# Mutating a minibinder against a Microbacterium heavy metal-associated domain

A histidine lying between two cysteines, in a motif typical of metal-binding domains, marked one edge of the site. The target was a heavy metal-associated domain-containing protein from Microbacterium, possibly a single domain of it, and the binder was a 91-residue helical miniprotein.

Target sequence: MTALRTQRRPNEAMKVEAMKGEAMNEQSYAVEGMTCAHCAGAVDREVRRIEGVADVRVDVAAGIVTVSSASAIADADVVAAVDDAGYTVVSGR

Starting binder: PPPRMSRAEAIAMRRRLRDARYNPRAFVEVLGDVLSAVEPYIDERDPYALELLDDLEDLRRKIKYTDDPEAAQLYIYQAFGVFYDLSERMA

The predicted pose of the binder on its target:
């Protein structure tokens, strides 16, 4: 008995591989006062509002937010989003 | 139902709190003013919003009565996060 195999569309396979294997920019920022889950959530939510952001990771222990995107995100846009959350990107010393 | 807080209002209040962050006495006063300003937006049927409000009042008391400046600073940063979540529920 021969089971019918699911036909794969070239576009569908390329889409999946592109989404999984696409090289992404990663940009990391130190954020002052990000010491709790509420703090991490606030920064995450505001940074995700930036056009072009694909993913956000927040390391509360390190106080670092990492932004993933297909194209570089302007530093000023991240600074503004963190500010809208009520926090501050650590500027130089 | 209570009115909705605009994004601009929420951001303005978050900035007021942050701008007071290095002066615990000023922060206690600003937080009191902000909590009074948000009172019309509180839905008394929303138990999570009421919990966040209670947490902010507790943090305000801790900041007011704590003699340890490092502890006060930690409570202030916690208040930022709690207020963010409250402001999002009122939006």
């Amino acid at each position: 008995m021969t089971a019918l195999r699911t036909q794969r569309r070239p576009n569908e396979a390329m889409k999946v591989e592109a989404m999984k294997g696409e090289a992404m920019n990663e940009q990391s920022y130190a954020v002052e006062g990000m010491t709790c889950a509420h703090c991490a959530g606030a920064v995450d939510r505001e940074v995700r509002r930036i056009e072009g952001v694909a993913d956000v990771r927040v390391d509360v222990a390190a106080g670092i937010v990492t932004v993933s995107s297909a194209s570089a995100i302007a530093d000023a846009d991240v600074v503004a989003a963190v500010d809208d959350a009520g926090y501050t990107v650590v500027s130089g010393r | 139902p209570p009115p909705r807080m605009s994004r601009a209002e929420a951001i303005a209040m978050r900035r007021r709190l942050r701008d007071a962050r290095y002066n615990p006495r000023a922060f206690v006063e600003v937080l009191g003013d902000v909590l009074s300003a948000v009172e019309p937006y509180i839905d008394e049927r929303d138990p999570y919003a009421l919990e966040l409000l209670d947490d902010l009042e507790d943090l305000r008391r801790k900041i007011k009565y704590t003699d340890d400046p490092e502890a006060a600073q930690l409570y202030i940063y916690q208040a930022f996060g709690v207020f963010y979540d409250l402001s999002e529920r009122m939006a």

All structures here were predicted, and each effect came from comparing modelled interfaces, with nothing measured at the bench.

In the starting model, the binder's helix 1 presented a row of arginines to the target's acidic Glu32, Glu46, Asp83 and Asp84. Its helix 4 lay against the target helix bearing His38 and the loop bearing Tyr87. Every mutation below was made in the binder, and each variant was compared with the parent, meaning the best design up to that point.

## 1. Arg89 to Glu

Arg89, on helix 4, had no lasting contact with the target. With glutamate in its place, computed binding went up, and the variant became the parent. Glu89 made no steady contact either, so the contacts did not explain the gain.

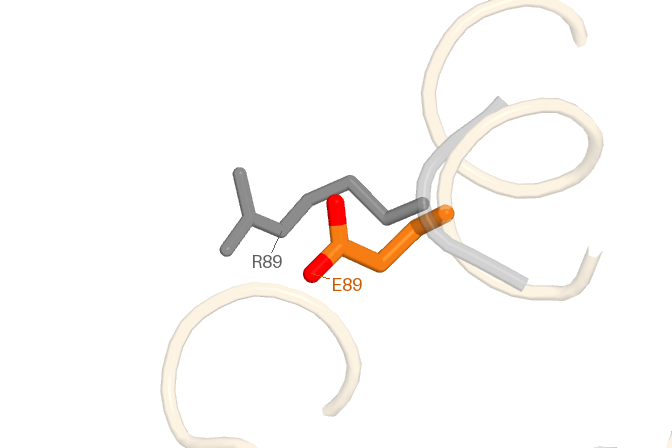
Arg89 to Glu, with the old side chain gray and the new one orange; target residues, blue in these close-ups, are too distant to appear here. The close-ups each come from a single predicted structure, whose polar contacts are dashed; a bond that most other predictions lack is treated as absent in the text.

## 2. Arg15 to Trp and Glu88 to Asn

Arg15, on helix 1, formed salt bridges with the target's Asp83 and Asp84. Glu88, on helix 4, paired with target Arg45 but sat near the like charge of Glu46. Predicted binding was stronger, and both mutations were carried forward.

Trp15 hydrogen-bonded to the backbone of Asp83, while Asn88 only grazed Arg45. Elsewhere, the binder's Arg18, Leu74 and Gln78 gained contacts with target Thr88, Thr35 and Cys36, respectively. Relief of repulsion from Glu46 may have contributed, but this variant could not apportion the credit.

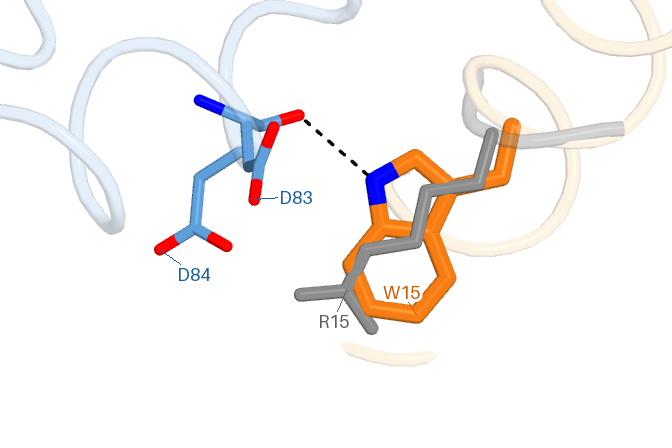
Arg15 to Trp, beside target Asp83 and Asp84.

## 3. Trp15 to Arg

This mutation restored the original arginine in place of the tryptophan bonded to the target's Asp83 backbone. Computed binding went down sharply, so Trp15 stayed.

The salt bridges to Asp83 and Asp84 returned, but the binder lost the Arg18 hydrogen bond to Thr88 and the Leu74 contact with Thr35. With Asn88 held constant, tryptophan was clearly preferred. Exposed salt bridges often yield little, because both charges must shed water, and these may also have held the binder in a poorer position.

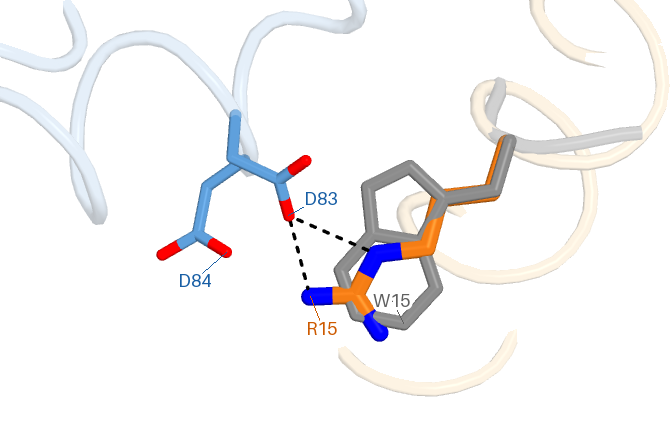
Trp15 to Arg, beside target Asp83 and Asp84.

## 4. Phe80 to Ile

Phe80, on helix 4, rested against the target's Tyr87. Predicted binding was much stronger with isoleucine, and this variant took over as parent.

Ile80 touched both Gly86 and Tyr87. The binder's Arg18 also settled against Gly86, giving up its hydrogen bond to Thr88. The smaller, branched side chain probably let the binder fit more closely around this loop, where a glycine leaves the backbone exposed.

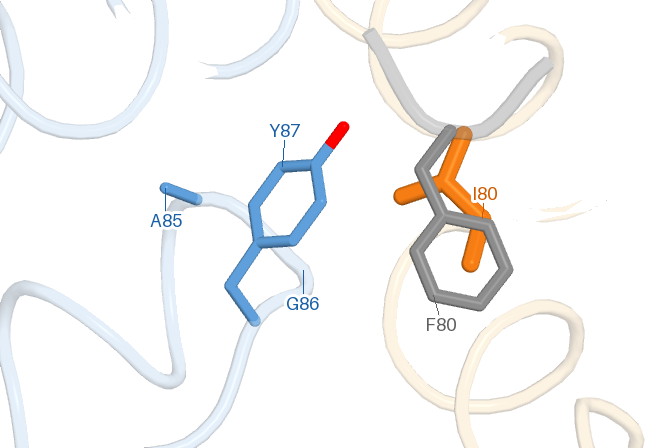
Phe80 to Ile, with target Ala85, Gly86 and Tyr87.

## 5. Tyr22 to His

Tyr22, in a binder loop, lay against the target's Glu32 and hydrogen-bonded to it. Computed binding was essentially unchanged, and the parent was retained. His22 kept the hydrogen bond without the packing, suggesting that a smaller polar ring was enough here.

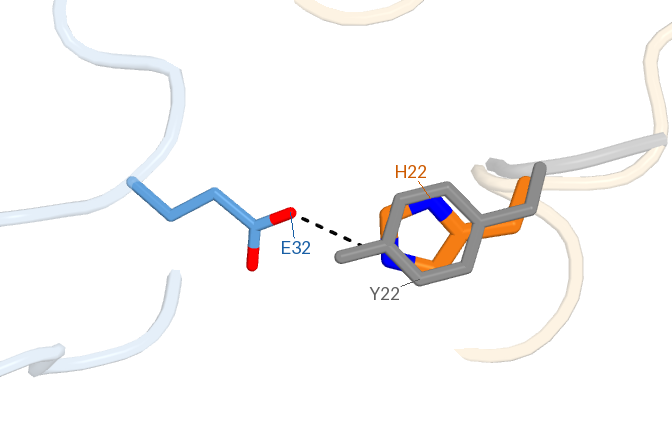
Tyr22 to His, next to target Glu32.

## 6. Gly81 to His

Gly81, on helix 4, made a hydrogen bond through its backbone to the target's Tyr87. Predicted binding was far weaker with histidine, and the mutation was dropped.

The variant could not be placed on the target with confidence, so its contacts were unknown. Glycine lets a helix approach another surface very closely, and a ring here probably had no room.

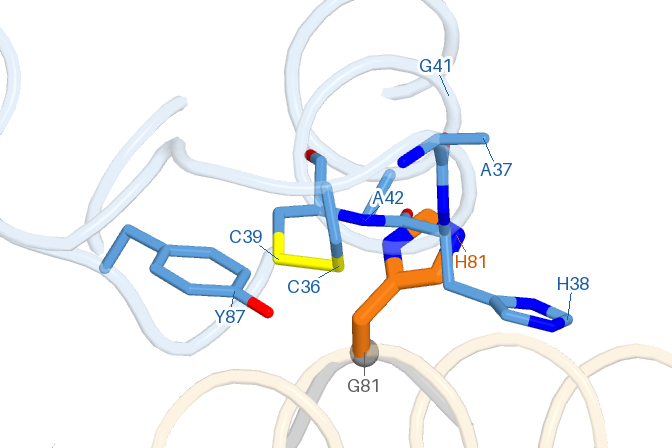
Gly81 to His, laid onto the parent's pose near target Cys36, His38, Cys39, Ala42 and Tyr87.

## 7. Arg7 to Lys and Tyr22 to Glu

Arg7, on helix 1, formed salt bridges with the target's Glu46 and Asp84 while lying against the similarly charged Arg49. Tyr22 touched and hydrogen-bonded to Glu32. Computed binding went down, and neither mutation was kept.

Both new residues lacked steady target contacts. The binder's Ile11 also lost Asp84, and Arg14 lost Asp84 and Ala85. Lysine may have been unable to span two acids as arginine did, and Glu22 may have been repelled by Glu32; either could have caused the decline.

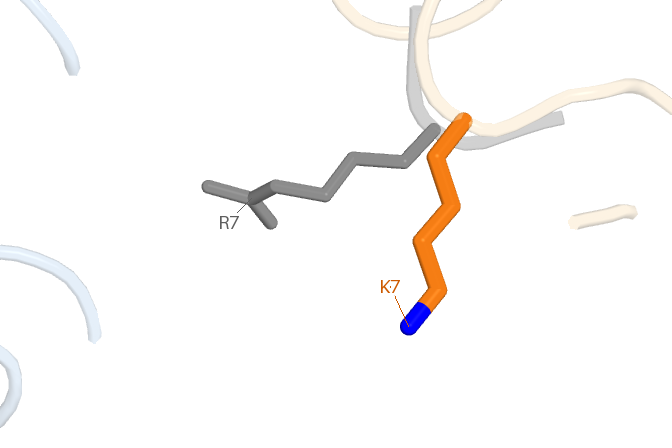
Arg7 to Lys, with the old binder laid onto the new pose and no target residue near enough to draw.

## 8. Arg18 to Ile

Arg18, on helix 1, paired with the target's Asp83 and lay along Gly86 and Tyr87. Isoleucine made predicted binding much weaker, and the parent stood.

No reliable pose emerged. Arginine offers a long stem for packing and a charged tip, and the short, uncharged isoleucine presumably could not do both jobs.

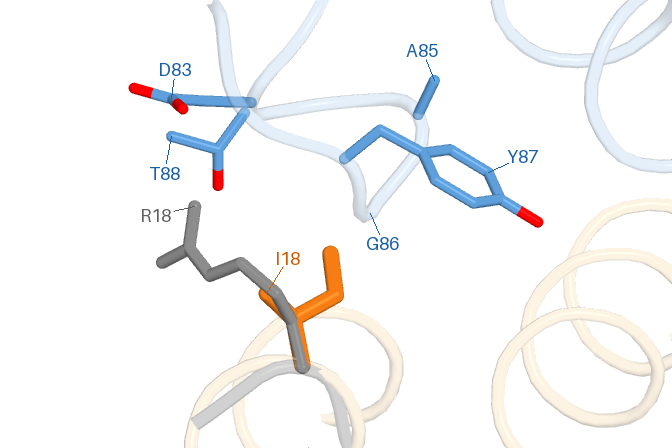
Arg18 to Ile, laid onto the parent's pose beside target Asp83, Gly86, Tyr87 and Thr88.

## 9. Gln78 to Glu and Val82 to Asp

On helix 4, Gln78 touched the target's Cys36, and Val82 touched His38. Computed binding fell steeply, so the pair was discarded.

Glu78 only brushed Cys39, while Asp82 stayed against His38 and added a hydrogen bond to it. The binder's Arg14 and Tyr22 lost packing with Ala85 and Glu32, respectively. Stripping water from new negative charges beside the cysteine motif may have cost more than the bond returned, though the two mutations were not separated.

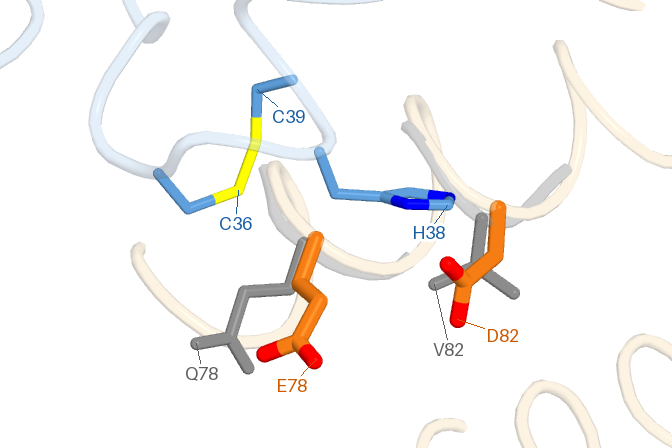
Gln78 to Glu and Val82 to Asp, with target Cys36, His38 and Cys39.

## 10. Asn88 to Gln

In the parent, Asn88 rested against the target's Arg45. Predicted binding stayed about level with glutamine, and the asparagine was kept.

Gln88 made the same contact, suggesting that either neutral amide suited this spot. The binder's Arg14 lost its salt bridge to Glu46 and its contact with Ala85, without an evident net cost.

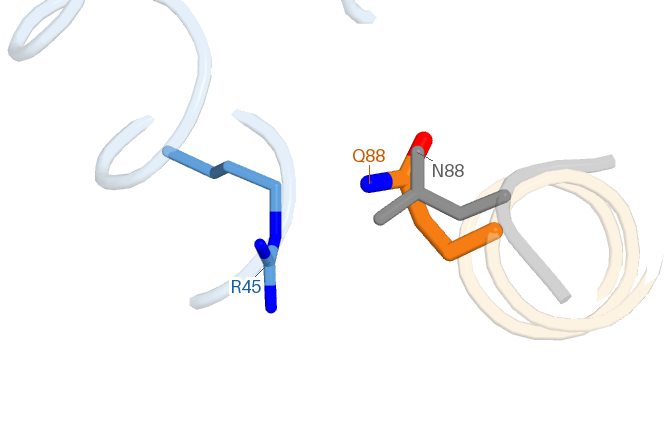
Asn88 to Gln, against target Arg45.

## 11. Trp15 to Ile

Trp15 hydrogen-bonded to the backbone of the target's Asp83. With isoleucine, computed binding hardly moved, and the parent remained in place.

Ile15 scarcely reached Asp83, while the binder's Arg18 regained its hydrogen bond to Thr88. Tryptophan's own bond therefore seemed dispensable. Taken with variant 3, this suggested that the advantage lay in replacing arginine with an uncharged, hydrophobic residue.

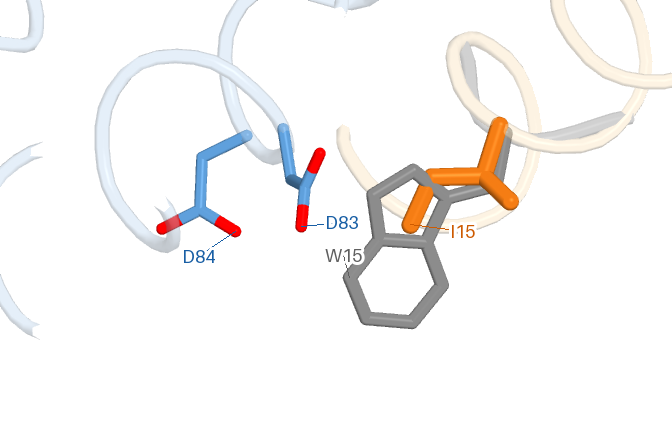
Trp15 to Ile, near target Asp83 and Asp84.

## 12. Ile80 to Thr and Tyr84 to Phe

Ile80 packed against the target's Gly86 and Tyr87. Tyr84, also on helix 4, nestled among Ala42, Arg45, Glu46 and Ala85 and hydrogen-bonded to Glu46. Predicted binding was weaker, and both mutations were set aside.

Each new residue kept the same packing partners, but Phe84 lacked the hydroxyl needed to bond to Glu46. That loss, the smaller and more polar surface of Thr80, or both could have been responsible.

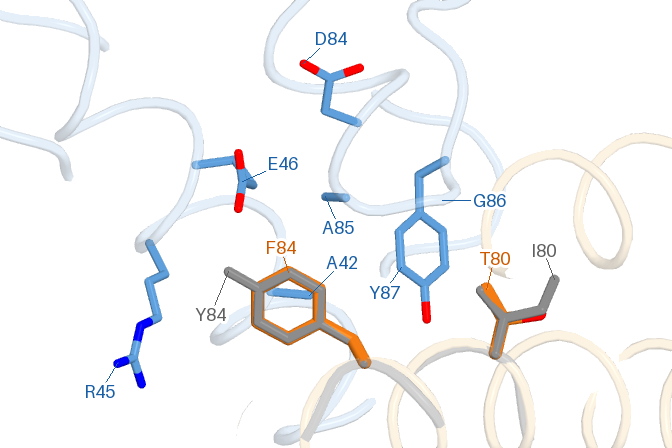
Ile80 to Thr and Tyr84 to Phe, with target Ala42, Arg45, Glu46, Ala85, Gly86 and Tyr87.

## 13. Ile11 to Val and Tyr84 to His

Ile11, on helix 1, touched the target's Asp84, while the binder's Tyr84 filled the space by Ala42, Arg45, Glu46 and Ala85. Computed binding went down, leaving the parent as it was.

Val11 and His84 preserved all those contacts, including the hydrogen bond to Glu46, so the contacts offered no explanation. Both side chains were smaller and may simply have fitted less snugly.

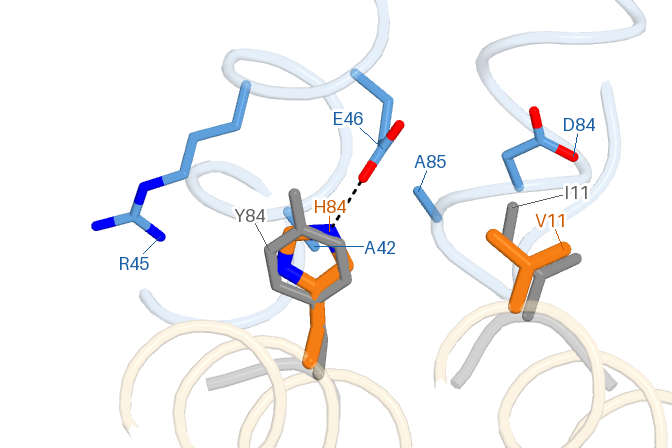
Ile11 to Val and Tyr84 to His, with target Ala42, Arg45, Glu46, Asp84 and Ala85.

## 14. Arg7 to Leu and Tyr77 to Val

Arg7 bridged the target's Glu46 and Asp84. Tyr77, on helix 4, packed against Glu32, Gly33 and Tyr87, hydrogen-bonding to Glu32 and, through its backbone, to Tyr87. Predicted binding was far weaker, and the variant was abandoned.

Its position on the target was uncertain. Leucine could form no salt bridges, and valine lacked tyrosine's ring and hydroxyl, so either mutation could plausibly have loosened the complex.

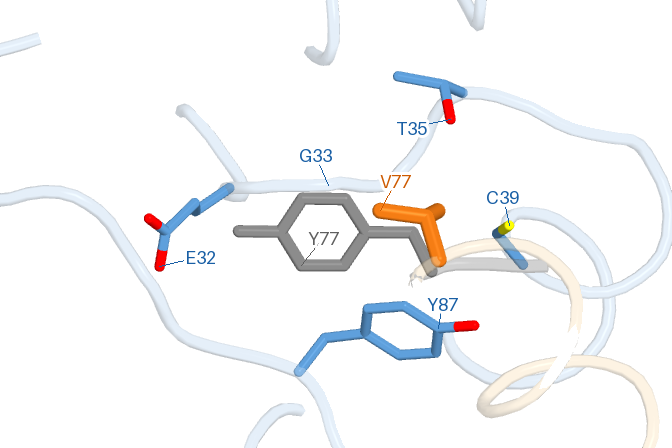
Tyr77 to Val, laid onto the parent's pose near target Glu32, Gly33, Thr35, Cys39 and Tyr87.

## 15. Arg21 to Met

Arg21, on helix 1, formed a salt bridge with the target's Glu32. Computed binding went down by a wide margin, and the arginine was retained.

Met21 made only glancing contact with Thr88, and the binder's Arg14 came away from Ala85. Because methionine is also long and flexible, the missing charge was the likeliest cause. Unlike the salt bridges at position 15, this one appeared to be valuable.

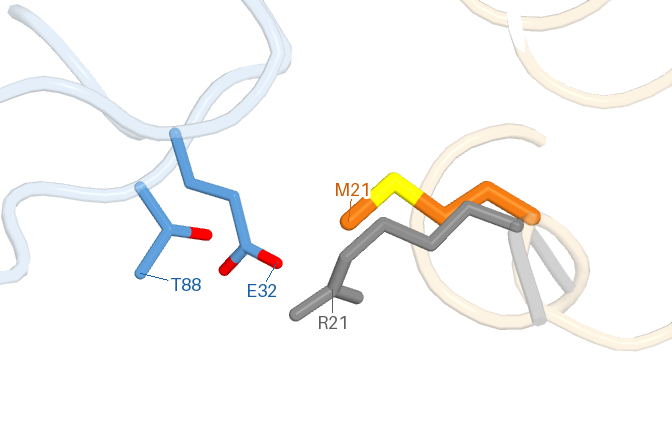
Arg21 to Met, with target Glu32 and Thr88.

## 16. Arg7 to Gln and Arg18 to Asn

Arg7 paired with the target's Glu46 and Asp84, and Arg18 paired with Asp83 while packing along Gly86 and Tyr87. Predicted binding was much weaker, and neither mutation went forward.

The modelling gave no trustworthy arrangement of the pair of proteins. Neutral amides probably lacked the reach and charge these acids called for. Since replacing Arg18 alone had been very costly in variant 8, the result said little about Arg7.

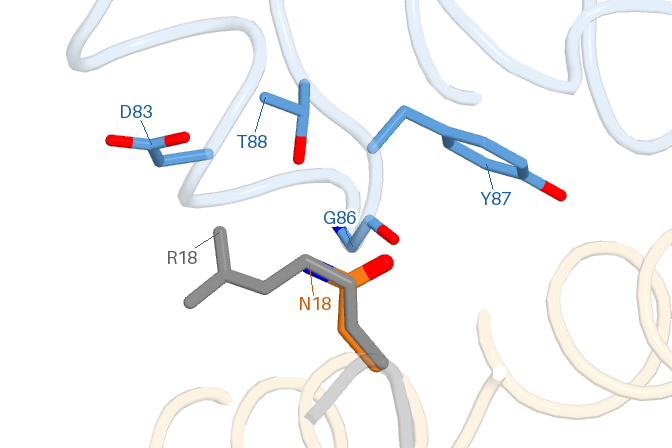
Arg18 to Asn, laid onto the parent's pose beside target Asp83, Gly86, Tyr87 and Thr88.

## 17. Asp85 to Thr

Asp85, on helix 4, hydrogen-bonded to the target's His38. Computed binding was much the same with threonine, so the parent was kept.

Thr85 preserved the bond and also packed against His38, and the binder's Asn88 gained a hydrogen bond to Arg45. The histidine apparently did not require a charged partner, and the extra contacts brought no clear benefit.

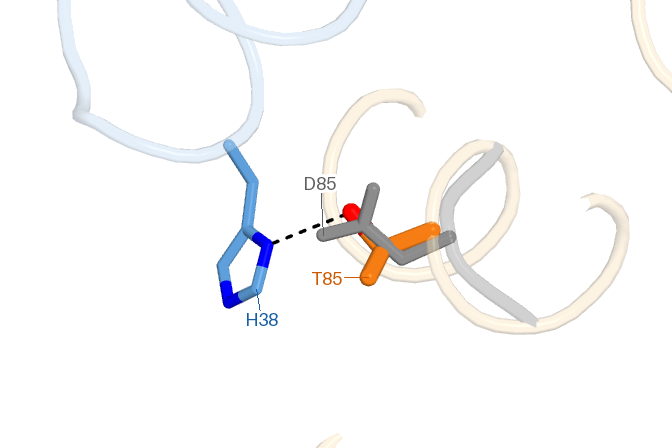
Asp85 to Thr, next to target His38.

## The best design and the target's preferences

The best design was variant 4, which carried Arg15 to Trp, Phe80 to Ile, Glu88 to Asn and Arg89 to Glu. Its modelled interface was confident, and its predicted binding was far stronger than that of the starting binder.

Final binder: PPPRMSRAEAIAMRWRLRDARYNPRAFVEVLGDVLSAVEPYIDERDPYALELLDDLEDLRRKIKYTDDPEAAQLYIYQAIGVFYDLSNEMA

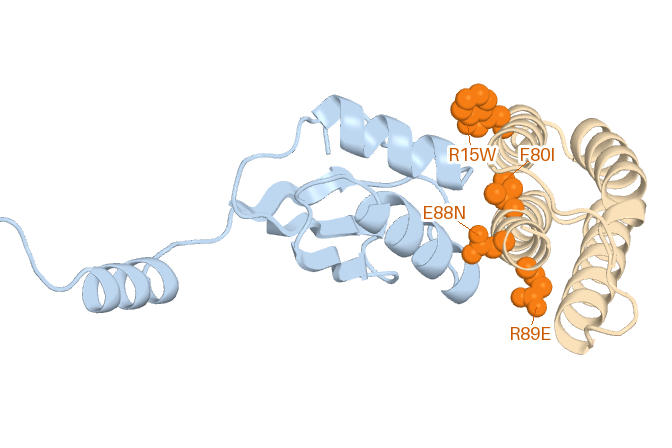
The final complex, with the target pale blue, the binder pale orange and the side chains that differ from the start as orange spheres.

The predictions favored a close fit around the target's Gly86 and Tyr87, with isoleucine over phenylalanine at binder position 80 and glycine at 81. They also favored arginine at binder positions 18 and 21, facing target Asp83 and Glu32. Binder Arg7, Ile11, Tyr77 and Tyr84 looked worth keeping, although each was changed only alongside another residue.

There was more freedom elsewhere on the binder: tryptophan or isoleucine at 15, tyrosine or histidine at 22, aspartate or threonine at 85, and either amide at 88. Glutamate was preferred to arginine at 89 for no visible reason.

The predictions argued against bulk at binder position 81, against arginine at 15 despite its salt bridges, and against placing acids at both 78 and 82 beside the target's cysteines. Above all, they favored keeping the positive charges at 18 and 21 and the snug hydrophobic packing against the target's Tyr87 loop.